User: The target is a Rieske 2Fe-2S domain-containing protein from Gemmatimonadota: MSDFHDVAAIADVAEGEMLAVALANGASVCVFNHRGVIGAVGNLCTHAEFLISDGVLHGDGTLECLWHGARFDCRTGAVRRHPAELPLPVYEVRTQAGRVLVGPRHTSPAPSGP

The starting design is an 86-residue minibinder: GNYYKYEYKLFFIYYRLKRKYRSKGKPNVSEKTISSEAIRLFSKKHPGISKSELRKMLSERIKEYGEITESFSDDDMHLLYLLFAP

Folding the sequences together gives this model.
Amino acid sequence: MSDFHDVAAIADVAEGEMLAVALANGASVCVFNHRGVIGAVGNLCTHAEFLISDGVLHGDGTLECLWHGARFDCRTGAVRRHPAELPLPVYEVRTQAGRVLVGPRHTSPAPSGP
Amino acid sequence: GNYYKYEYKLFFIYYRLKRKYRSKGKPNVSEKTISSEAIRLFSKKHPGISKSELRKMLSERIKEYGEITESFSDDDMHLLYLLFAP
């Protein structure tokens, strides 16, 4: 069963903002609000261990690490600009009773064969 | 050690923050405020360099490159960063 962690009030993550949270399992997670959609990604840049939450969430939905300027898609974690080569992990998010709940990392659904 | 690449990295953090504030409709946030944030973030990775030295480094780079880099596109700034502050 996936565990969800209550990490913040929805009101604490304004549109265009990011919030660093720590899950009980030790994971550092960046919770963001992009155009009213609350999501969550791993908070460590995959190029160098700089916090994504200290960076920039752009209006087009890209997250920019300030250390080397790598960029990632906030919804998929996919690399959008070098020097990063690996995507950010993406976490399940639920909103409930004004709270943000962060669950496990998504298993990326690849186009699969059998 | 290698203060030359640190000076450019600090400068690029400053400019990314400045562009952030401009894009968020806050173009009047002062150079001092943006510099202090850039220094704070840089210090997390390089705690052995004093903040007064970092402020001197950053102030000198802003004087030297601040105006010329305003004409650069974000992509051009990114390429310069990869050359000077890997």

Where do they meet?

Expert: Mostly on target loops, which present Phe50, Leu66, Trp67, His68 and Pro83. Around these lie the target's acidic Asp54 and Glu64 and basic Arg71 and Arg81. The binder faces them with helices 1, 2 and 4. Every structure and binding verdict here comes from computation, not measurement.

User: Would L17K with K20R, in helix 1, be considered an affinity-maturing step?

Expert: No, predicted affinity erodes sharply. Binder Leu17 originally rests against target Leu66, and Lys20 against target Val56. The variant has no reliable pose, so its contacts are unknown. A charge beside Leu66 may be costly, but the mutations aren't separated. The starting design remains the current lead.

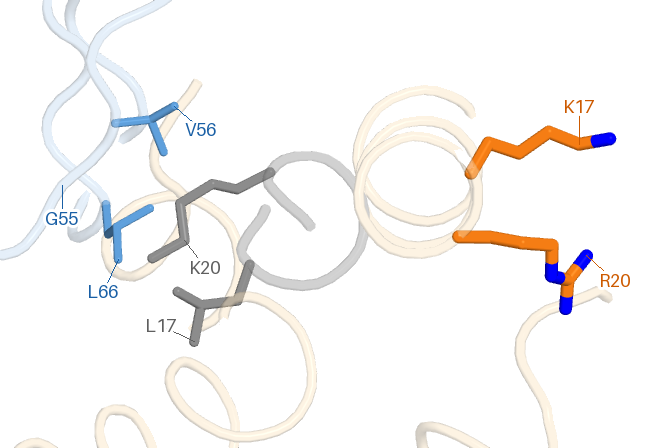
L17K and K20R overlaid on the earlier pose, with old side chains gray, new ones orange, and target Gly55, Val56 and Leu66 blue. Only one of the repeated predictions is pictured each time, with dashes for its possible hydrogen bonds; the text goes by what most predictions agree on, which may be fewer bonds.

User: Does D74W, in helix 4, do anything to binding at all?

Expert: Yes, it is predicted to weaken it. Binder Asp74 forms salt bridges with target Arg71 and Arg81, despite sitting near the target's like-charged Glu64. Bulky, neutral tryptophan cannot supply that pairing, which may be why the variant cannot be placed confidently.

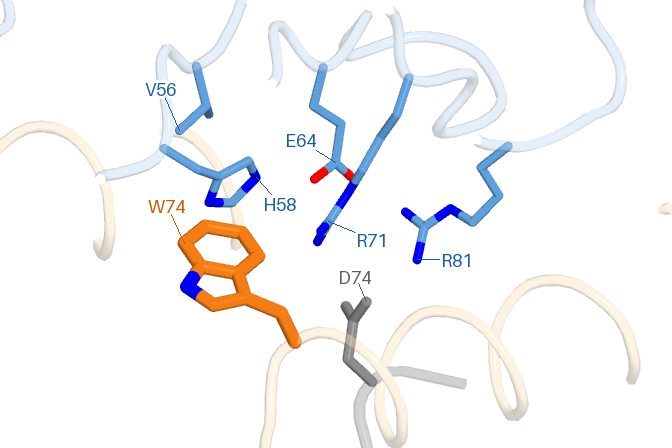
D74W beside target Glu64, Arg71 and Arg81.

User: Would you keep or drop a helix 1 variant with I13Y and K24N?

Expert: Drop it; predicted binding suffers. Binder Ile13 lies against target Trp67, and Lys24 hydrogen-bonds to the backbone of target Gly16. Tyrosine might crowd the ring, or asparagine fall short of the backbone, but there is no dependable pose to check.

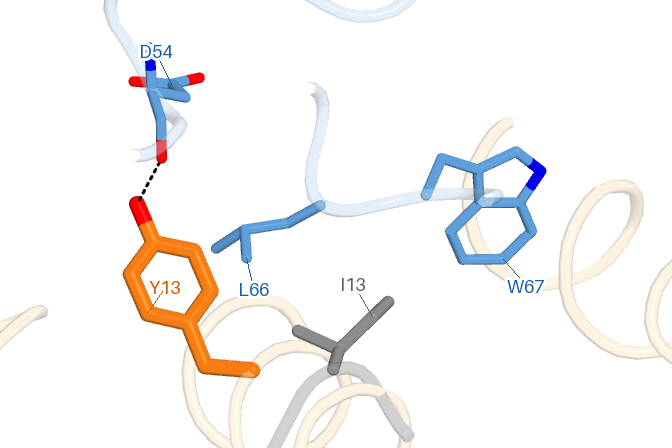
I13Y near target Asp54, Leu66 and Trp67.

User: Would Y81Q, in helix 4, bind any differently from the current lead?

Expert: Yes, more strongly in the prediction. Binder Tyr81 hydrogen-bonds to target His68 and the Trp67 backbone. Gln81 still leans on His68 but bonds to the backbones of target Leu66 and Trp67, while binder Arg16 gives up its bond to Leu66. A slim, flexible amide seems to suit this loop edge better than a ring. Y81Q carries forward.

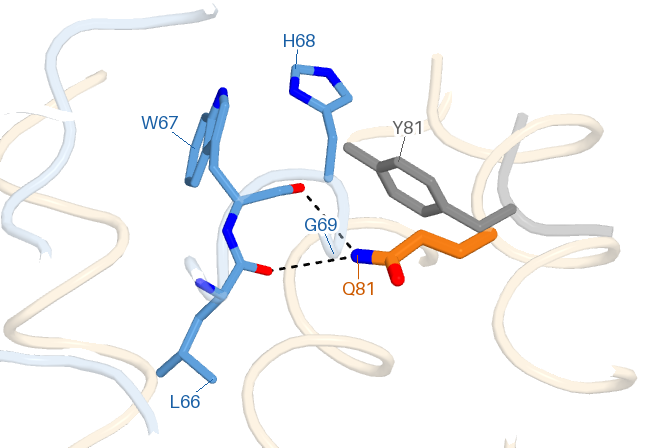
Y81Q alongside target Leu66, Trp67 and His68.

User: Does combining K9E in helix 1 with K44R and K45Q in helix 2 disrupt association?

Expert: No, modelled association is promoted. Binder Glu9 keeps the lysine's hydrogen bond to target His68 and bonds to the Trp67 side chain instead of its backbone. Arg44 preserves the salt bridge to target Asp54. Gln45 loses a bond to the target's Glu49 backbone but stays against Phe50 and Trp67. No single mutation can take the credit, and all three join the current lead.

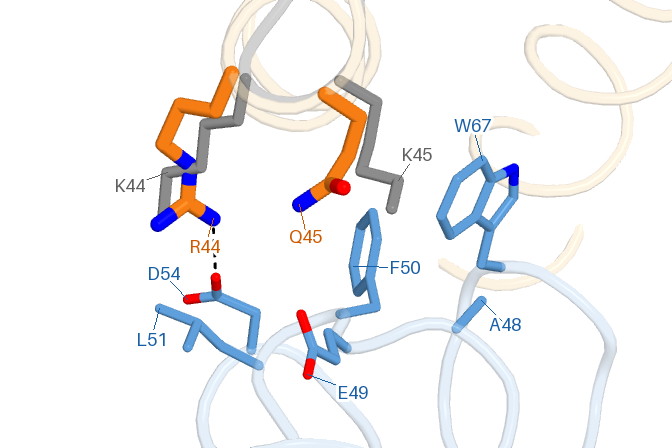
K45Q and K44R with target Glu49, Phe50, Asp54 and Trp67.

User: Would K24E, L41V and R44A together mature affinity?

Expert: No, computed affinity falls steeply. Binder position 24 lets go of target Gly16 and Glu17, and Ala44 cannot bridge to target Asp54. In helix 2, Val41 leaves target Phe50 and touches Leu66 and Trp67. Lost charge pairing is a plausible cause, though the altered packing may contribute.

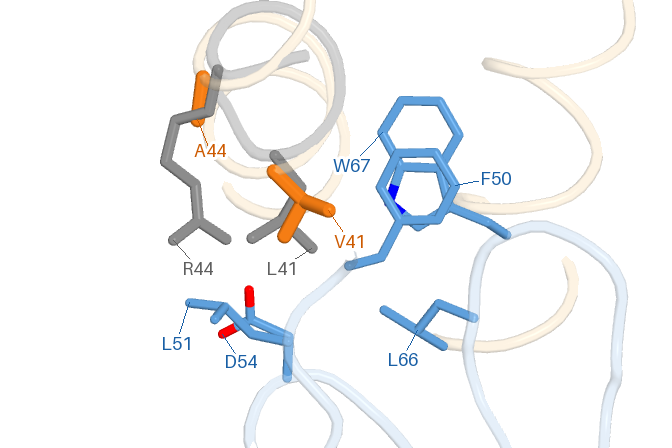
L41V and R44A near target Phe50, Asp54, Leu66 and Trp67.

User: Do E9V and R16L, both in helix 1, affect binding at all?

Expert: Yes, they greatly weaken it in the prediction, leaving no trustworthy pose. Binder Glu9 bonds to target Trp67 and His68, while Arg16 pairs with target Glu64 and bonds to the loop backbone. Hydrocarbon side chains can do neither job, but which loss matters is unresolved.

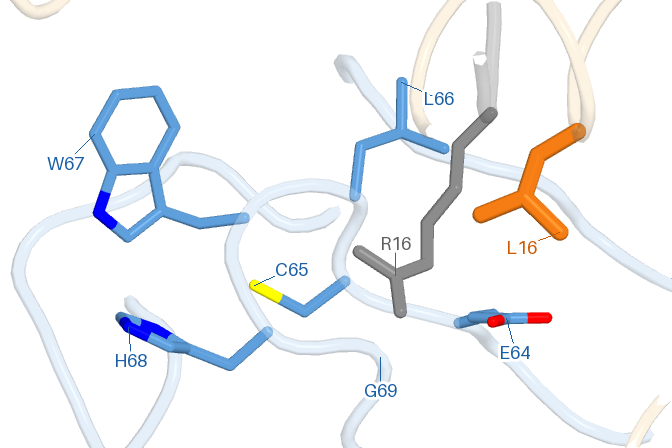
R16L beside the target stretch from Glu64 to Gly69.

User: And I13L with R16A: keep or drop?

Expert: Keep it; predicted binding improves. Binder Leu13 holds on to target Leu66 and Trp67 but leaves Phe50. Ala16 touches only target Leu66, giving up arginine's salt bridge and hydrogen bonds but also its proximity to the like-charged target Arg81. Binder Phe42 now reaches target Trp67, and Ala85 target His68. Perhaps the pair lets the helices settle better. Both carry forward, so Arg16 is dispensable in this setting.

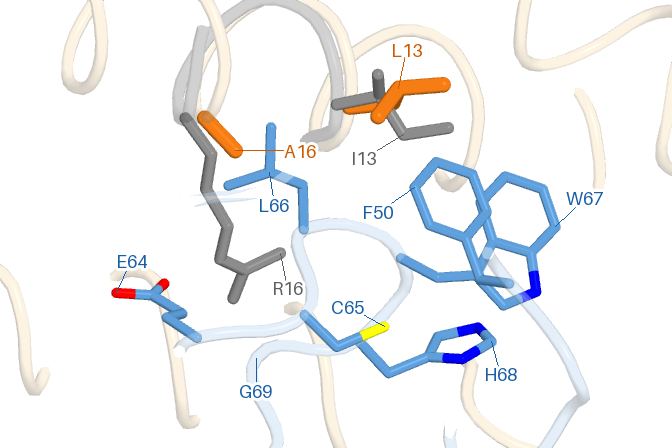
R16A and I13L with target Phe50, Glu64, Leu66 and Trp67.

User: Would L17Y, L41E and F84Y leave it binding any differently?

Expert: Yes, far more weakly, as modelled. Binder Tyr17 still meets target Leu66, and position 84 in helix 4 still only grazes target His68. But the pose shifts, and both Glu41 and Arg44 of the binder lose contact with target Asp54. Repulsion between the new glutamate and that aspartate is a reasonable suspect.

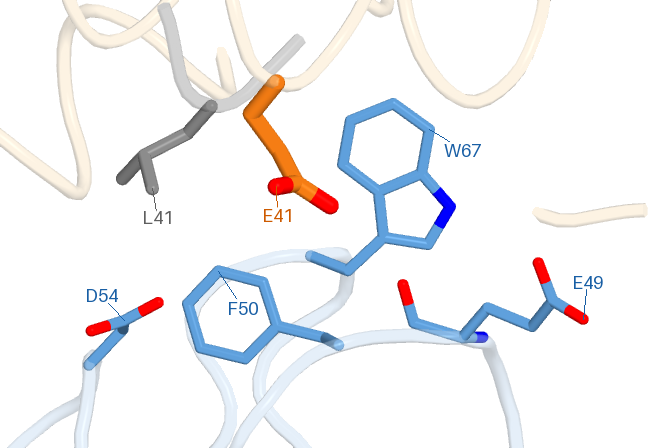
L41E near target Glu49, Phe50 and Asp54.

User: Do K24L, R44A and P86F disrupt association?

Expert: Yes, predicted association is badly disrupted, and the binder's placement becomes uncertain. The mutations remove the charges that pair with target Glu17 and Asp54, plus the terminal proline lying against target His47. Both steps containing R44A fare very poorly, but both also change Lys24, so the blame stays open.

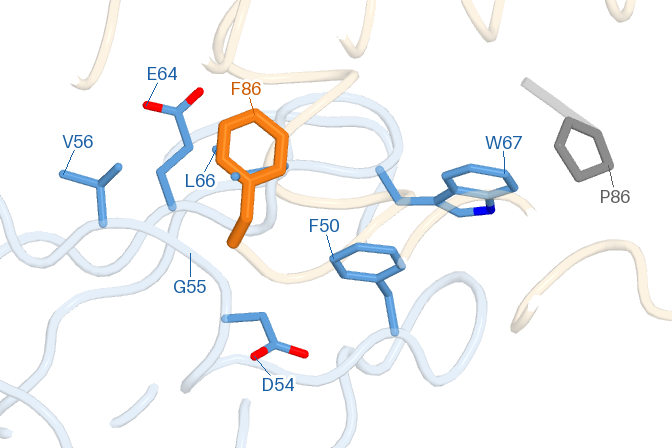
P86F overlaid on the earlier pose, with target Phe50, Asp54, Leu66 and Trp67.

User: Would L17A alone count as affinity maturation?

Expert: No, predicted affinity stays about flat, and the current lead keeps Leu17. Alanine only brushes target Leu66, so leucine's fuller contact appears to add little. That suggests the L17K and K20R result reflects something beyond lost leucine packing.

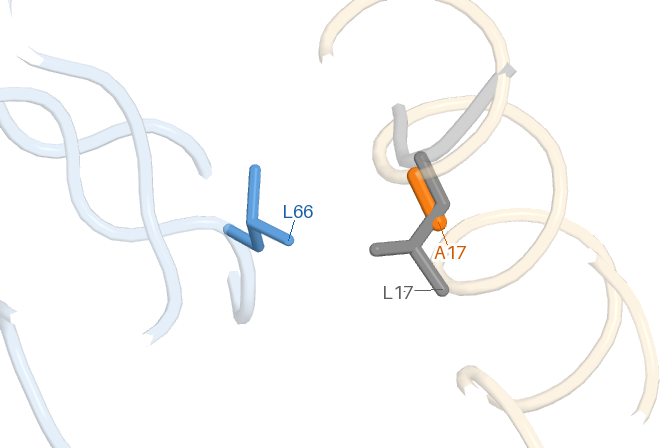
L17A next to target Leu66.

User: Does E9R with A85R do anything to binding?

Expert: Yes, it is expected to weaken it. Binder Arg9 trades glutamate's hydrogen bond to target His68 for one to the Trp67 backbone. In the binder's tail, Arg85 still touches target His68, while Pro86 leaves target His47. Extra positive charge around His68 may be unwelcome, though neither mutation is tested alone.

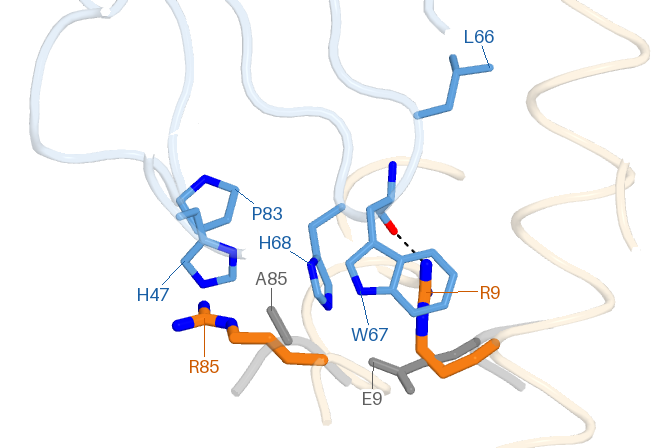
A85R and E9R around target His47, Trp67 and His68.

User: Would you keep L82R with A85V?

Expert: Keep it; computed binding improves, making this the current lead. In helix 4, Arg82 retains leucine's contact with target Pro83 but not His82. Val85 offers target His68 more nonpolar surface than alanine, which may help. Binder Gln81 also regains a bond to the target's Trp67 backbone. Pro86 leaves target His47 here too, so that contact seems optional.

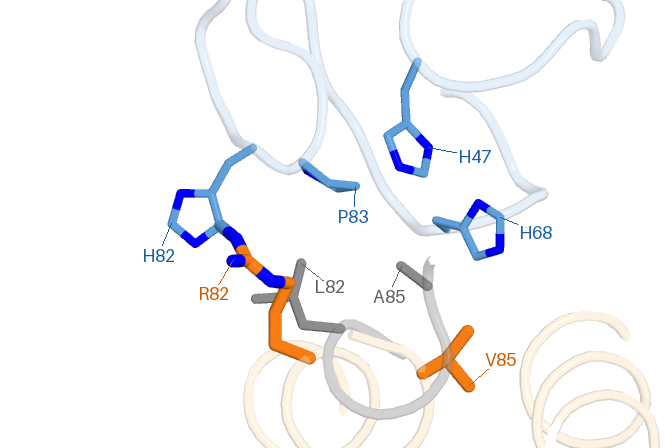
L82R and A85V with target His68, His82 and Pro83.

User: Would F12Y, in helix 1, bind any differently?

Expert: Yes, the prediction is for much weaker binding. Neither ring touches the target steadily, so direct contacts don't explain it. Binder Glu9 and Gln81 lose interactions with target Trp67, hinting at an indirect effect of the added hydroxyl.

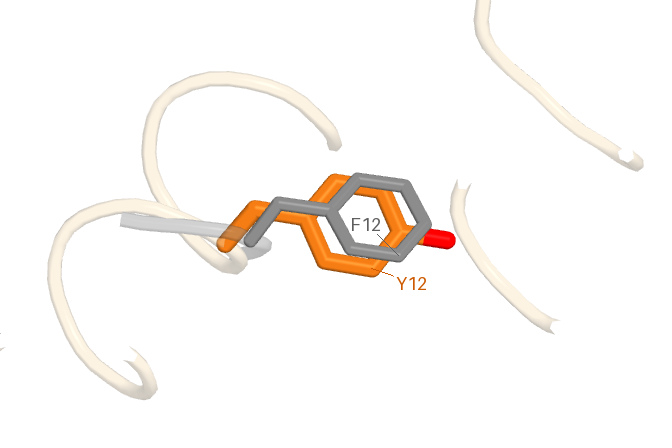
F12Y, with no target residue near enough to draw.

User: Does F12Y combined with H46A and R82N disrupt association?

Expert: Yes, modelled association is weaker than the current lead's. Alanine removes the contact between the binder's loop residue His46 and target Trp67, and Gln81 again loses its bond there. Asn82 stays on target Pro83 and adds a bond to the His68 backbone. With F12Y present, the other mutations are hard to judge.

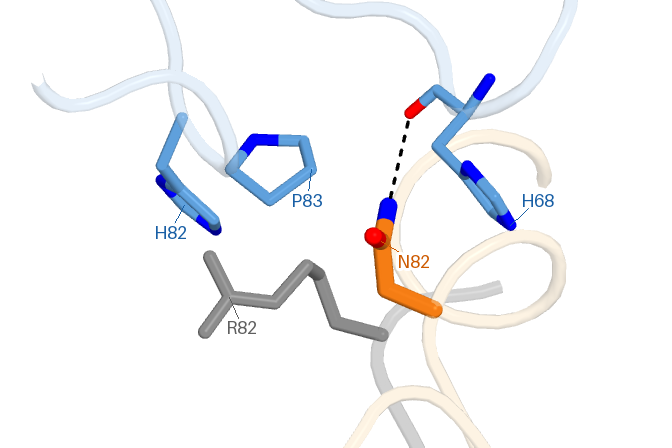
R82N beside target His68, His82 and Pro83.

User: Would S23I, R82N and P86Q be an affinity-maturing set?

Expert: No, they erode predicted affinity. In helix 1, Ile23 meets target Val56 more fully than serine does. Asn82 exchanges contact with target Pro83 for a bond to the His68 backbone, and position 86 stays free. Meanwhile binder Glu9 slips off target Trp67, and Lys20 loses its bond to target Gly55. These losses may outweigh the new contacts.

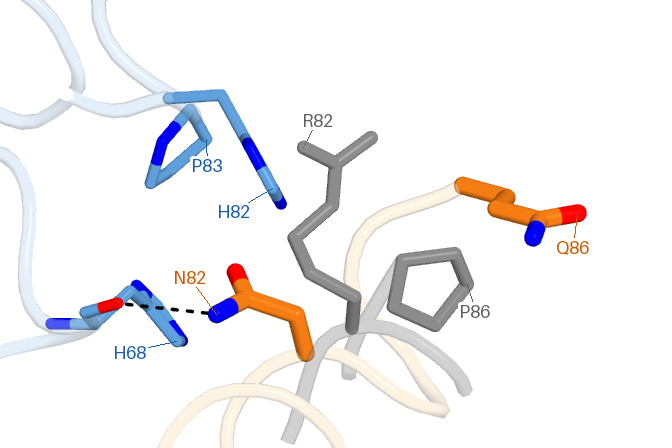
R82N and P86Q with target His68, His82 and Pro83.

User: Do Q45R, D74G and R82K change binding at all?

Expert: Yes, predicted binding weakens greatly, with no convincing pose. In the current lead, Gln45 covers target Phe50 and Trp67, and Arg82 touches target Pro83. Gly74 removes the acid facing target Arg71 and Arg81 and may loosen helix 4. That echoes D74W, although the other mutations could contribute.

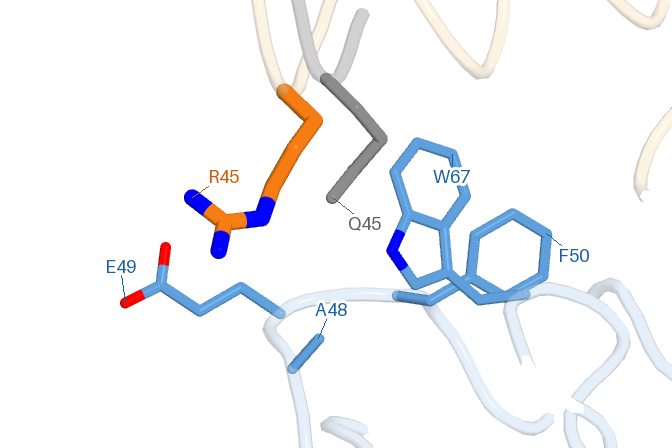
Q45R near target Glu49, Phe50 and Trp67.

User: Keep or drop A16S, Q81M and P86Q?

Expert: Drop them; expected binding suffers. Binder Ser16 still touches target Leu66, and Gln86 finds no stable partner. Met81 stays against target His68 but cannot make glutamine's hydrogen bond to the Trp67 backbone, a plausible though unisolated cause.

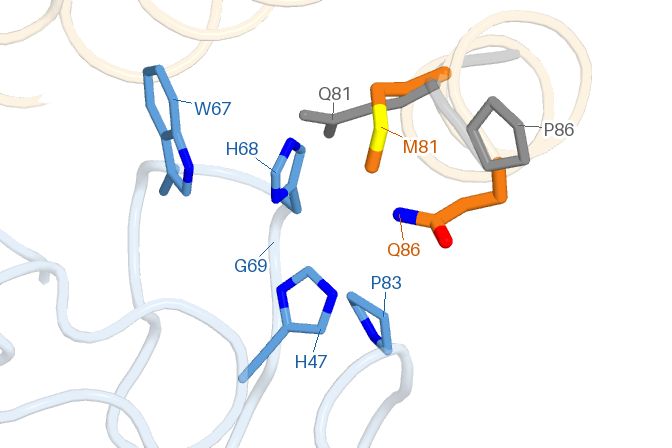
Q81M and P86Q with target His47, Trp67 and His68.

User: Which design comes out best overall?

Expert: The one carrying K9E, I13L, R16A, K44R, K45Q, Y81Q, L82R and A85V. Its interface is confidently modelled, and its predicted binding is far better than the start's.

Its sequence is: GNYYKYEYELFFLYYALKRKYRSKGKPNVSEKTISSEAIRLFSRQHPGISKSELRKMLSERIKEYGEITESFSDDDMHLLQRLFVP

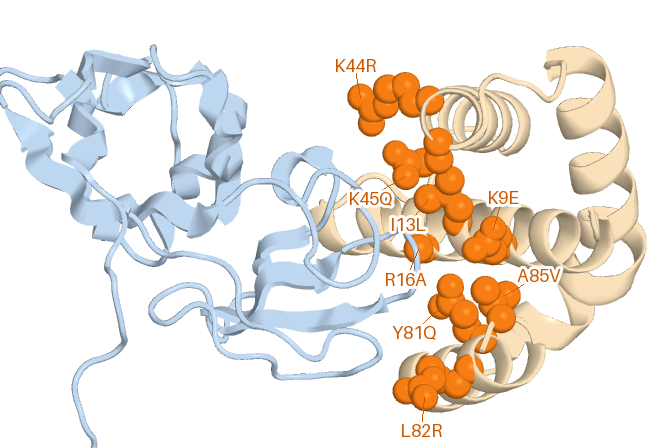
The final complex, with the target pale blue, the binder pale orange and side chains that differ from the start as orange spheres.

User: So what does this target want from a binder?

Expert: The predictions favor snug coverage of the target's Leu66, Trp67 and His68. Binder Leu13, Ala16, Phe42, His46 and Val85 supply packing, while Glu9 and Gln81 supply hydrogen bonds. Binder Leu41 and Gln45 cover target Phe50, and Arg82 rests on target Pro83. At the edges, they favor complementary charges: an acid at binder position 74 for target Arg71 and Arg81, and a base at 44 for target Asp54.

They disfavor variants that remove those charges, put an acid at binder position 41, or place tyrosine at 12 or 13. Most of these preferences are inferred from grouped mutations. The most direct support is for glutamine over tyrosine at 81, aspartate over tryptophan at 74, and phenylalanine over tyrosine at 12.